# Reading an antibody interface on a DUF2507 protein

The antibody Fv studied here covered a patch of helices, strands and loops on a DUF2507 domain-containing protein from Bacillaceae. On that surface, leucine and isoleucine side chains lay among polar and charged groups, many of them acidic. All structures and outcomes described here were predicted by computation, and none was tested in the laboratory.

Target sequence: MVSTKLLKIDDLKQLHASGAGYDMIRYIGLPDILGKERDTMLYFMGKSLARKFEIETLEDIYSIFSILGWGRLELVKEKKKQLTFHLLDDSIVLRLKGPLDVDFRLEAGFLAEAVQRITERECECQEEIHKRIHQVKFDCFYIE

Starting Fv: VH: QITLKESGPTLVKPTQTLTLTCTFSGFEWVFKLDRLSWIRQPPGKALEWLASIKYNDKKFYNPSLKSRLTVTKDTSKNQVVLTMTNMDPVDTATYYCARRFGRSYYYWGQGTLVTVSS VL: DIQMTQSPSSLSTSVGDRVTITCRASQDISNRLAWYQQKPGKAPKLLIYDATSLQSGVASRFSGSGSGTDFTFTISSLQPEDVATYFCQQSYSDSVTFGQGTKLEIK

Here is the predicted structure of the unmutated complex.
Amino acid sequence: MVSTKLLKIDDLKQLHASGAGYDMIRYIGLPDILGKERDTMLYFMGKSLARKFEIETLEDIYSIFSILGWGRLELVKEKKKQLTFHLLDDSIVLRLKGPLDVDFRLEAGFLAEAVQRITERECECQEEIHKRIHQVKFDCFYIE
Amino acid sequence: QITLKESGPTLVKPTQTLTLTCTFSGFEWVFKLDRLSWIRQPPGKALEWLASIKYNDKKFYNPSLKSRLTVTKDTSKNQVVLTMTNMDPVDTATYYCARRFGRSYYYWGQGTLVTVSS
Amino acid sequence: DIQMTQSPSSLSTSVGDRVTITCRASQDISNRLAWYQQKPGKAPKLLIYDATSLQSGVASRFSGSGSGTDFTFTISSLQPEDVATYFCQQSYSDSVTFGQGTKLEIK
Repeated sequence: MVSTKLLKIDDLKQLHASGAGYDMIRYIGLPDILGKERDTMLYFMGKSLARKFEIETLEDIYSIFSILGWGRLELVKEKKKQLTFHLLDDSIVLRLKGPLDVDFRLEAGFLAEAVQRITERECECQEEIHKRIHQVKFDCFYIE
Repeated sequence: QITLKESGPTLVKPTQTLTLTCTFSGFEWVFKLDRLSWIRQPPGKALEWLASIKYNDKKFYNPSLKSRLTVTKDTSKNQVVLTMTNMDPVDTATYYCARRFGRSYYYWGQGTLVTVSS
Repeated sequence: DIQMTQSPSSLSTSVGDRVTITCRASQDISNRLAWYQQKPGKAPKLLIYDATSLQSGVASRFSGSGSGTDFTFTISSLQPEDVATYFCQQSYSDSVTFGQGTKLEIK
């Protein structure tokens, strides 16, 4: 049996890794192993990661995105059937300008699960990359 | 875009009851910790939280003022209403409607000055 | 109620200077502290949540630190538009309390 203890955000603050090392595994190594199913598998991996954290508010989600190096997340629109987030900061600019073929499927799956936890409504998340403004948009849709 | 707007009388006589209305738009009450709150600020003084209400109608009151305060909501009108009884000149303040989003107040109305005098 | 004590009550300094404001809680509040800026005649604006996290759209010269009972707010290089009153707020309990405020002026 693996640990049943939830991860605390503060426990992760002192962990460090090379940005290039993370990016190589995240954007090349892992997708290569996952192959044709990468988009679906990364999405479910994101959901699985979200279940390892104690998440009660949007601030918790923002803190996790920041600490994991995923970027600065911001809720920008609240609608009856969806939430819209933007993701940006220097790391997003560098990744979108860089040589690697990046995706945000893992982050979308994480966000879907996290939003479901804090709203108690089933939802799924779709990402859209806006390269010209160096931004990623996430739309979380409630399922009925 | 989220908006909060306070409305009600700007002048109240001592002993009267103050009723303030916050009209809001641009968000849905889907987050379980989300609250609309009333917070006041006497001229030149610190902010004082008065009351909060959740979409599920759970209510929270400042313990030192609880006997004088009532907060209610009408979600069909996107409104939260504060009633404060037995007003006194020391209650003169700017009254704010604010949204506690998670743990902090991310969104504030412009505030309305209420003066209590004869 | 959790008492929040700010220091100093006022501060006058020059553009480009480093500004430090402290806030002390009467009990351990973990990292559940926010900092607000309020300009005259305006509502407060959230700058920092959970003690150290910078709100979206807030300049990087603003920062926060601390946990437990002692918290610090810093402006690394004061700008003219930073003239305002600054408040801390504990977000630990349902009974919200604010610090008395620190009025910041430019010499």

The prefixes H: and L: mark the binder's heavy and light chains, and residues without a prefix belong to the target. Numbering is sequential along each chain and follows no antibody scheme. Each variant was built on, and compared with, the best design so far, called the template.

## The acidic surface under CDR-H3 and the light chain

The substitution L:Tyr49Glu replaced a framework tyrosine that rested against Glu59. In the prediction, it seemed to diminish affinity sharply. The variant could not be placed reliably on the target, plausibly because a supporting ring had become a negative charge beside another carboxylate. The starting design remained the template.

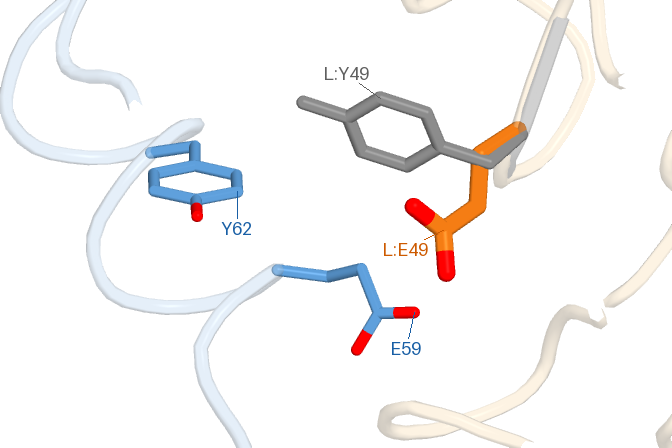
L:Tyr49Glu overlaid on the earlier pose near Glu59 and Tyr62, with the old side chain in gray, the new one in orange and target residues in blue. Only one of the repeated predictions is pictured each time, with dashes for its possible hydrogen bonds; the description keeps to bonds found in a majority of the models.

H:Arg99His/H:Arg103Lys changed both CDR-H3 arginines that reached the target. H:Arg99 formed a salt bridge with Glu78, while H:Arg103 paired with Asp60 and hydrogen-bonded to Thr57 and, through its backbone, to Glu59. Due to this pair, the modelled interaction was severely undermined. No dependable pose emerged. Histidine is shorter and mostly neutral, and lysine lacks arginine's broad hydrogen-bonding group, so either could have been responsible.

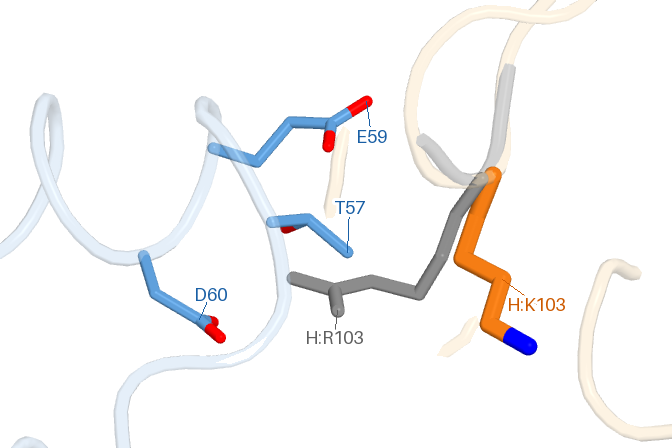
H:Arg103Lys overlaid on the earlier pose beside Thr57, Glu59 and Asp60.

## CDR-H2 and CDR-H1 near Glu120 and Lys80

H:Tyr55Arg altered a CDR-H2 residue with no lasting target contact. Computed against the template, the outcome was positive for binding. The arginine formed a salt bridge with Glu120 and a hydrogen bond to the Thr119 backbone, suggesting that a long, positive side chain suited this acidic spot. Elsewhere, H:Lys32 gained a hydrogen bond to the Arg117 backbone, and H:Phe101 left Leu75. This variant became the template.

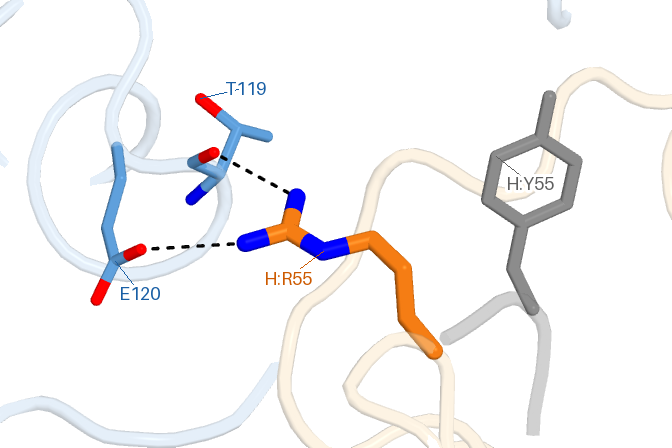
H:Tyr55Arg with Thr119 and Glu120.

H:Glu28Tyr/H:Arg55Phe replaced a CDR-H1 glutamate lying against Lys80, along with the arginine that now held Thr119 and Glu120. The pair rendered the binder less potent in predicted binding. H:Tyr28 still lay against Lys80, but H:Phe55 found no stable partner, and H:Phe31 lost contact with Leu58. Removal of the arginine's polar bonds was the likelier cause, although neither substitution was examined alone. The template kept H:Arg55.

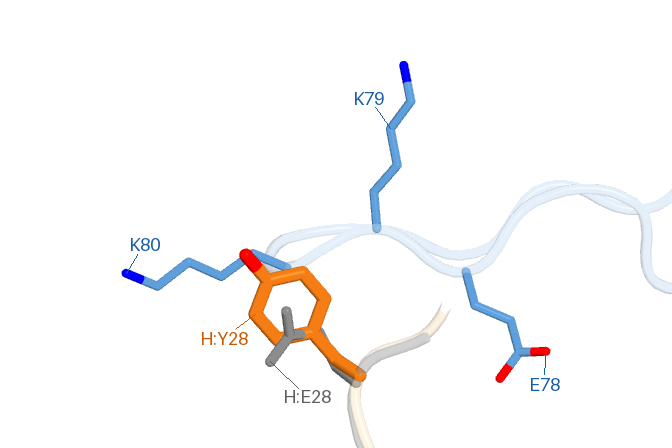
H:Glu28Tyr with Glu78, Lys79 and Lys80.

## The CDR-H3 backbone at Glu59

H:Gly102Tyr added a large ring to a glycine whose backbone hydrogen-bonded to Glu59. Under this substitution, predicted affinity went down steeply. The complex had no well-defined arrangement, possibly because the loop ran too close to the target helix to admit a ring.

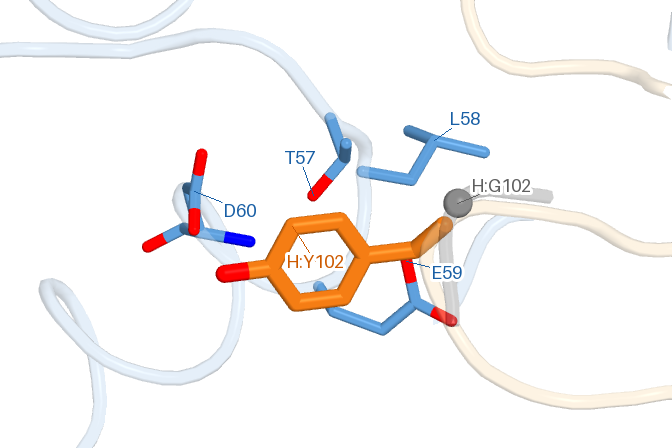
H:Gly102Tyr overlaid on the earlier pose near Thr57, Leu58, Glu59 and Asp60.

H:Gly102Leu put a branched aliphatic side chain at the same backbone contact. It seemed to diminish modelled affinity greatly. Again the binding geometry was uncertain, which suggested that the difficulty extended beyond aromatic rings.

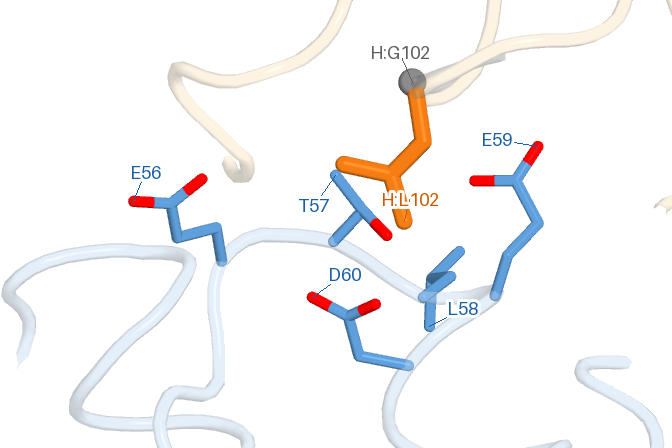
H:Gly102Leu overlaid on the earlier pose along the stretch from Glu56 to Asp60.

H:Ser104Arg enlarged a nearby serine that also bonded to Glu59 through its backbone. Due to the arginine, the predicted interaction was badly undermined. No trustworthy pose was obtained. A positive charge might look attractive beside a glutamate, but its bulk may have disturbed the close approach of the main chain.

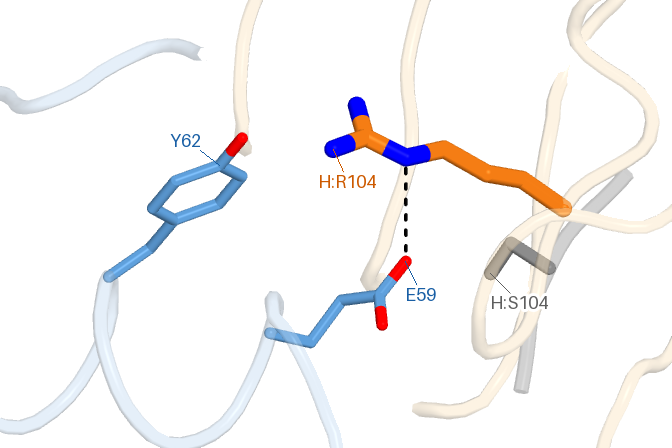
H:Ser104Arg with Glu59 and Tyr62.

H:Gly102Arg gave the glycine bonded to Glu59 a flexible, positive side chain. Computed against the template, the outcome was strongly negative for binding. This variant also lacked a credible placement. With aromatic, aliphatic and charged replacements faring alike, the position probably depended on glycine's small size or unusual backbone freedom. None of these loop substitutions was kept.

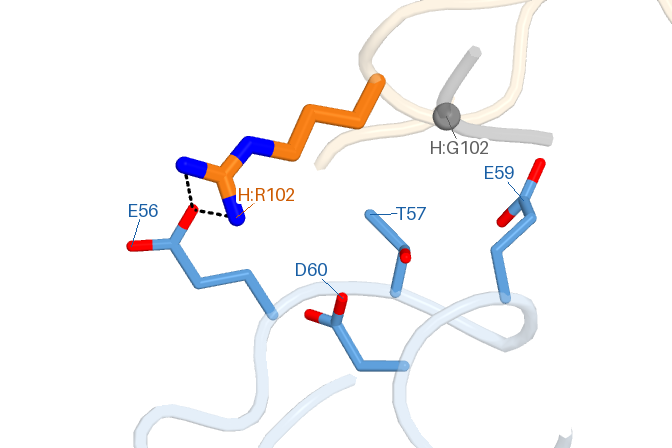
H:Gly102Arg with Glu56, Thr57, Glu59 and Asp60.

## CDR-H1 and the light-chain loops

H:Gly26Tyr/L:Asp50Arg changed a CDR-H1 glycine that grazed Glu78 and a CDR-L2 aspartate at the fringe of Glu59 and Ser63. The pair was predicted to render the binder far less potent at binding. H:Tyr26 stayed peripheral, while L:Arg50 formed a salt bridge with Asp60 and H:Ser104 gained a hydrogen bond to Glu59. However, H:Arg103 lost its own bridge to Asp60 and its hold on Glu59. The new arginine may have displaced the old one, though a cost from the tyrosine could not be excluded.

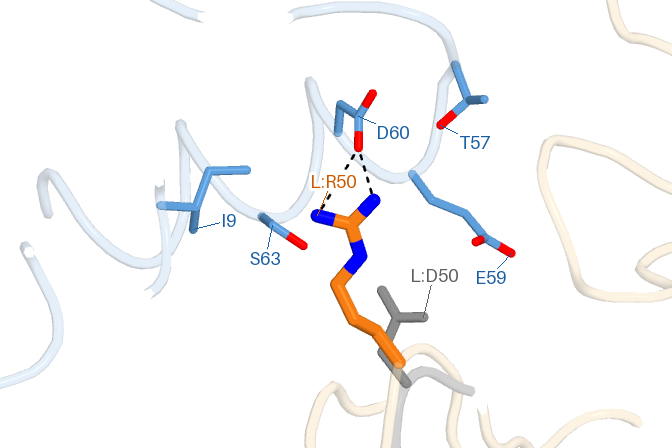
L:Asp50Arg with Thr57, Glu59, Asp60 and Ser63.

H:Phe31Leu shrank a CDR-H1 side chain nestled among Leu58, Leu75, Leu83, Ile118 and Thr119. Under this substitution, expected affinity went down. Leucine reached only Ile118, and H:Arg103 lost its backbone bond to Glu59. Hydrophobic character alone was apparently insufficient without a ring to span the pocket.

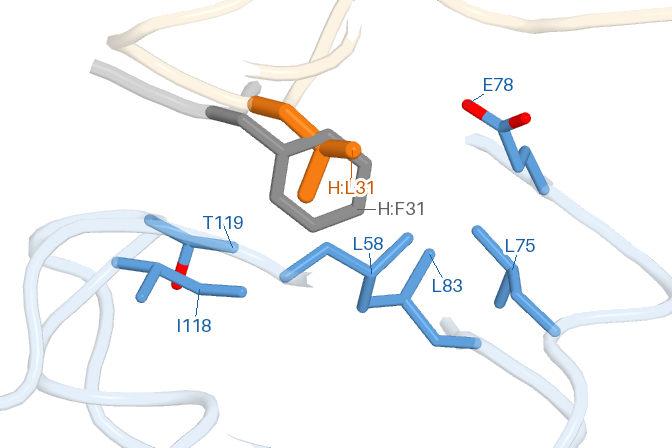
H:Phe31Leu among Leu58, Leu75, Leu83, Ile118 and Thr119.

H:Phe31Tyr added a hydroxyl to the ring in that same pocket. It seemed to diminish computed affinity drastically. The tyrosine made no persistent target contact, probably because the largely nonpolar pocket offered its hydroxyl too little room or no good hydrogen-bond partner. The template retained phenylalanine.

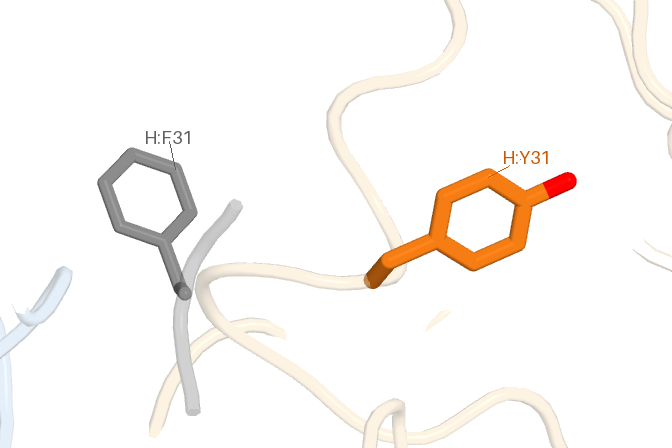
H:Phe31Tyr with the earlier binder overlaid on the new pose, where no target residue was near enough to draw.

L:Asp50Leu made the aspartate bordering Glu59 and Ser63 nonpolar. Due to this substitution, the modelled interaction was heavily undermined. Leucine skimmed the same residues, and H:Arg103 no longer lay against Glu59. These small changes did not explain so large a loss, although both replacements of L:Asp50 hinted that it helped position H:Arg103.

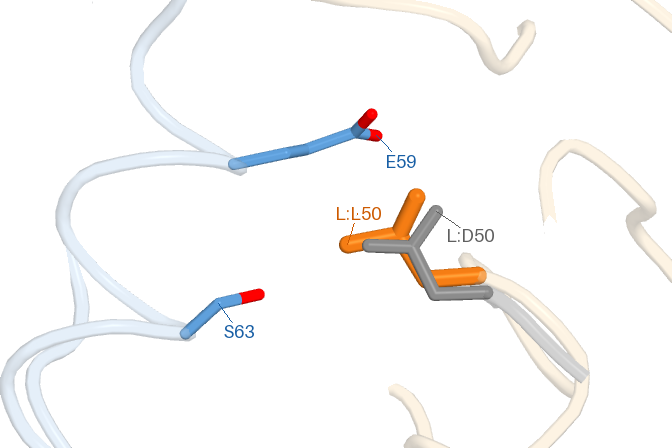
L:Asp50Leu with Glu59 and Ser63.

L:Asn31Asp introduced a charge at a CDR-L1 position with no consistent target contact. Computed against the template, the outcome was essentially flat for binding. The aspartate formed a salt bridge with Lys13 but also approached Asp10, so attraction and repulsion may have cancelled. The template was unchanged.

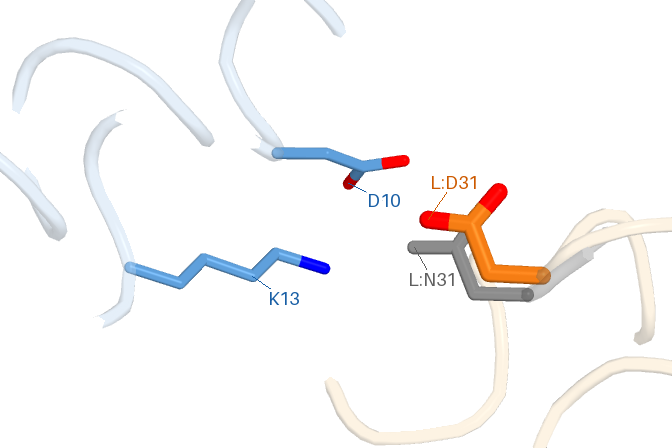
L:Asn31Asp with Asp10 and Lys13.

## The heavy-chain loops along Glu56 to Glu59

H:Leu33Gly/H:Gly102Ser removed a CDR-H1 side chain resting on Glu56 and Thr57, and added a small one to the glycine bonded to Glu59. In the model, this rendered the binder much less potent at binding. Both new residues only brushed the target, and the backbone bond at position 102 was gone. Even serine may have been too large there, but the lost leucine packing could also have contributed.

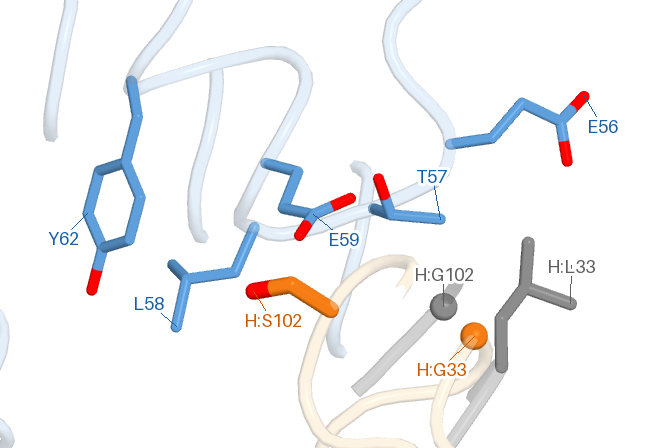
H:Leu33Gly/H:Gly102Ser with Glu56, Thr57, Leu58 and Glu59.

H:Phe101Pro replaced a CDR-H3 ring that leaned on Leu58. Under this substitution, predicted affinity went up. Proline scarcely reached Leu58, H:Lys32 switched its salt bridge from Glu120 to Glu56, and H:Phe27 came away from Glu78. The contacts gave no clear explanation, but proline's restricted backbone may have steadied the loop in its binding shape. The variant became the template.

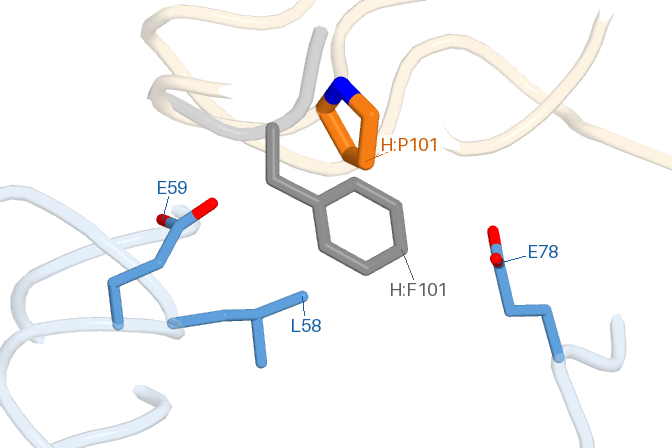
H:Phe101Pro with Leu58, Glu59 and Glu78.

H:Trp29Met/H:Leu33Asn changed a CDR-H1 tryptophan with no sustained target contact and the leucine now resting on Glu56. Together they seemed to enhance predicted affinity. H:Met29 likewise made no lasting contact, whereas H:Asn33 hydrogen-bonded to the Glu56 backbone. H:Ser104 lost its backbone bond to Glu59. An amide plausibly suited this polar loop, although methionine might have helped indirectly. Both substitutions were kept.

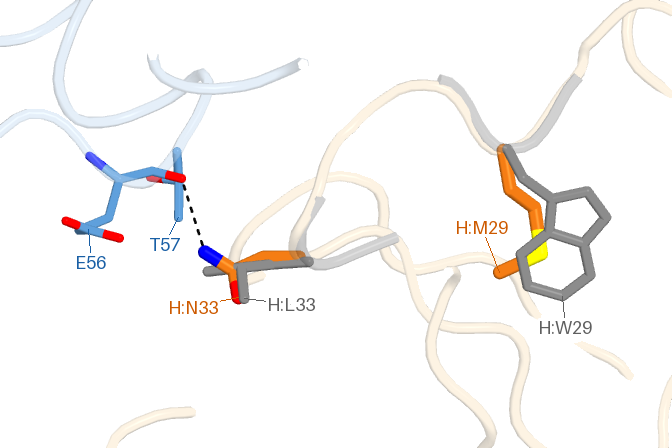
H:Trp29Met/H:Leu33Asn with Glu56 and Thr57.

## The interface as a whole

The best design carried H:Trp29Met/H:Leu33Asn/H:Tyr55Arg/H:Phe101Pro with an unchanged light chain. It was predicted to bind far better than the starting Fv, and its interface was modelled with confidence.

Final Fv: VH: QITLKESGPTLVKPTQTLTLTCTFSGFEMVFKNDRLSWIRQPPGKALEWLASIKRNDKKFYNPSLKSRLTVTKDTSKNQVVLTMTNMDPVDTATYYCARRPGRSYYYWGQGTLVTVSS VL: DIQMTQSPSSLSTSVGDRVTITCRASQDISNRLAWYQQKPGKAPKLLIYDATSLQSGVASRFSGSGSGTDFTFTISSLQPEDVATYFCQQSYSDSVTFGQGTKLEIK

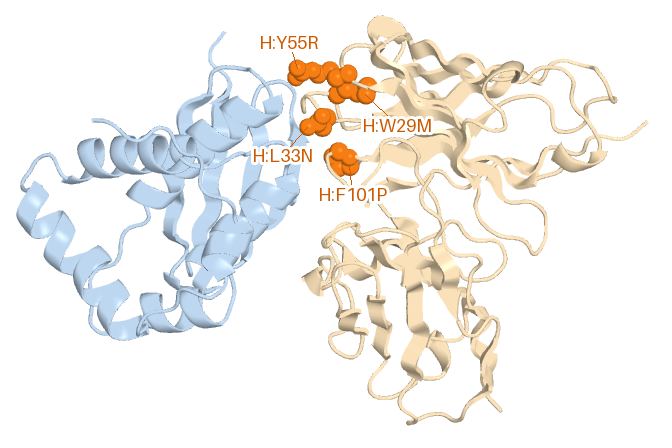
The final complex, with the target in pale blue, the binder in pale orange and side chains that differ from the start as orange spheres.

The predictions favored a hydrophobic anchor surrounded by well-placed polar contacts. The anchor was H:Phe31, in the pocket lined by Leu58, Leu75, Leu83, Ile118 and Thr119, where neither leucine nor tyrosine served as well. Around it, they favored positive side chains facing target acids: H:Arg55 at Glu120, H:Arg99 at Glu78, H:Arg103 at Asp60 and H:Lys32 at Glu56. H:Asn33, adopted together with H:Met29, supplied an amide for the target backbone.

Near Glu59, the preferred design had proline at H:101, glycine at H:102, a small serine at H:104, tyrosines at H:106 and L:49, and aspartate at L:50. The predictions argued against adding bulk at H:102 or H:104, placing an acid at L:49, or replacing L:Asp50. Even on this acidic surface, added positive charge was favored only where it appeared to have room and a partner it could reach without displacing an existing arginine.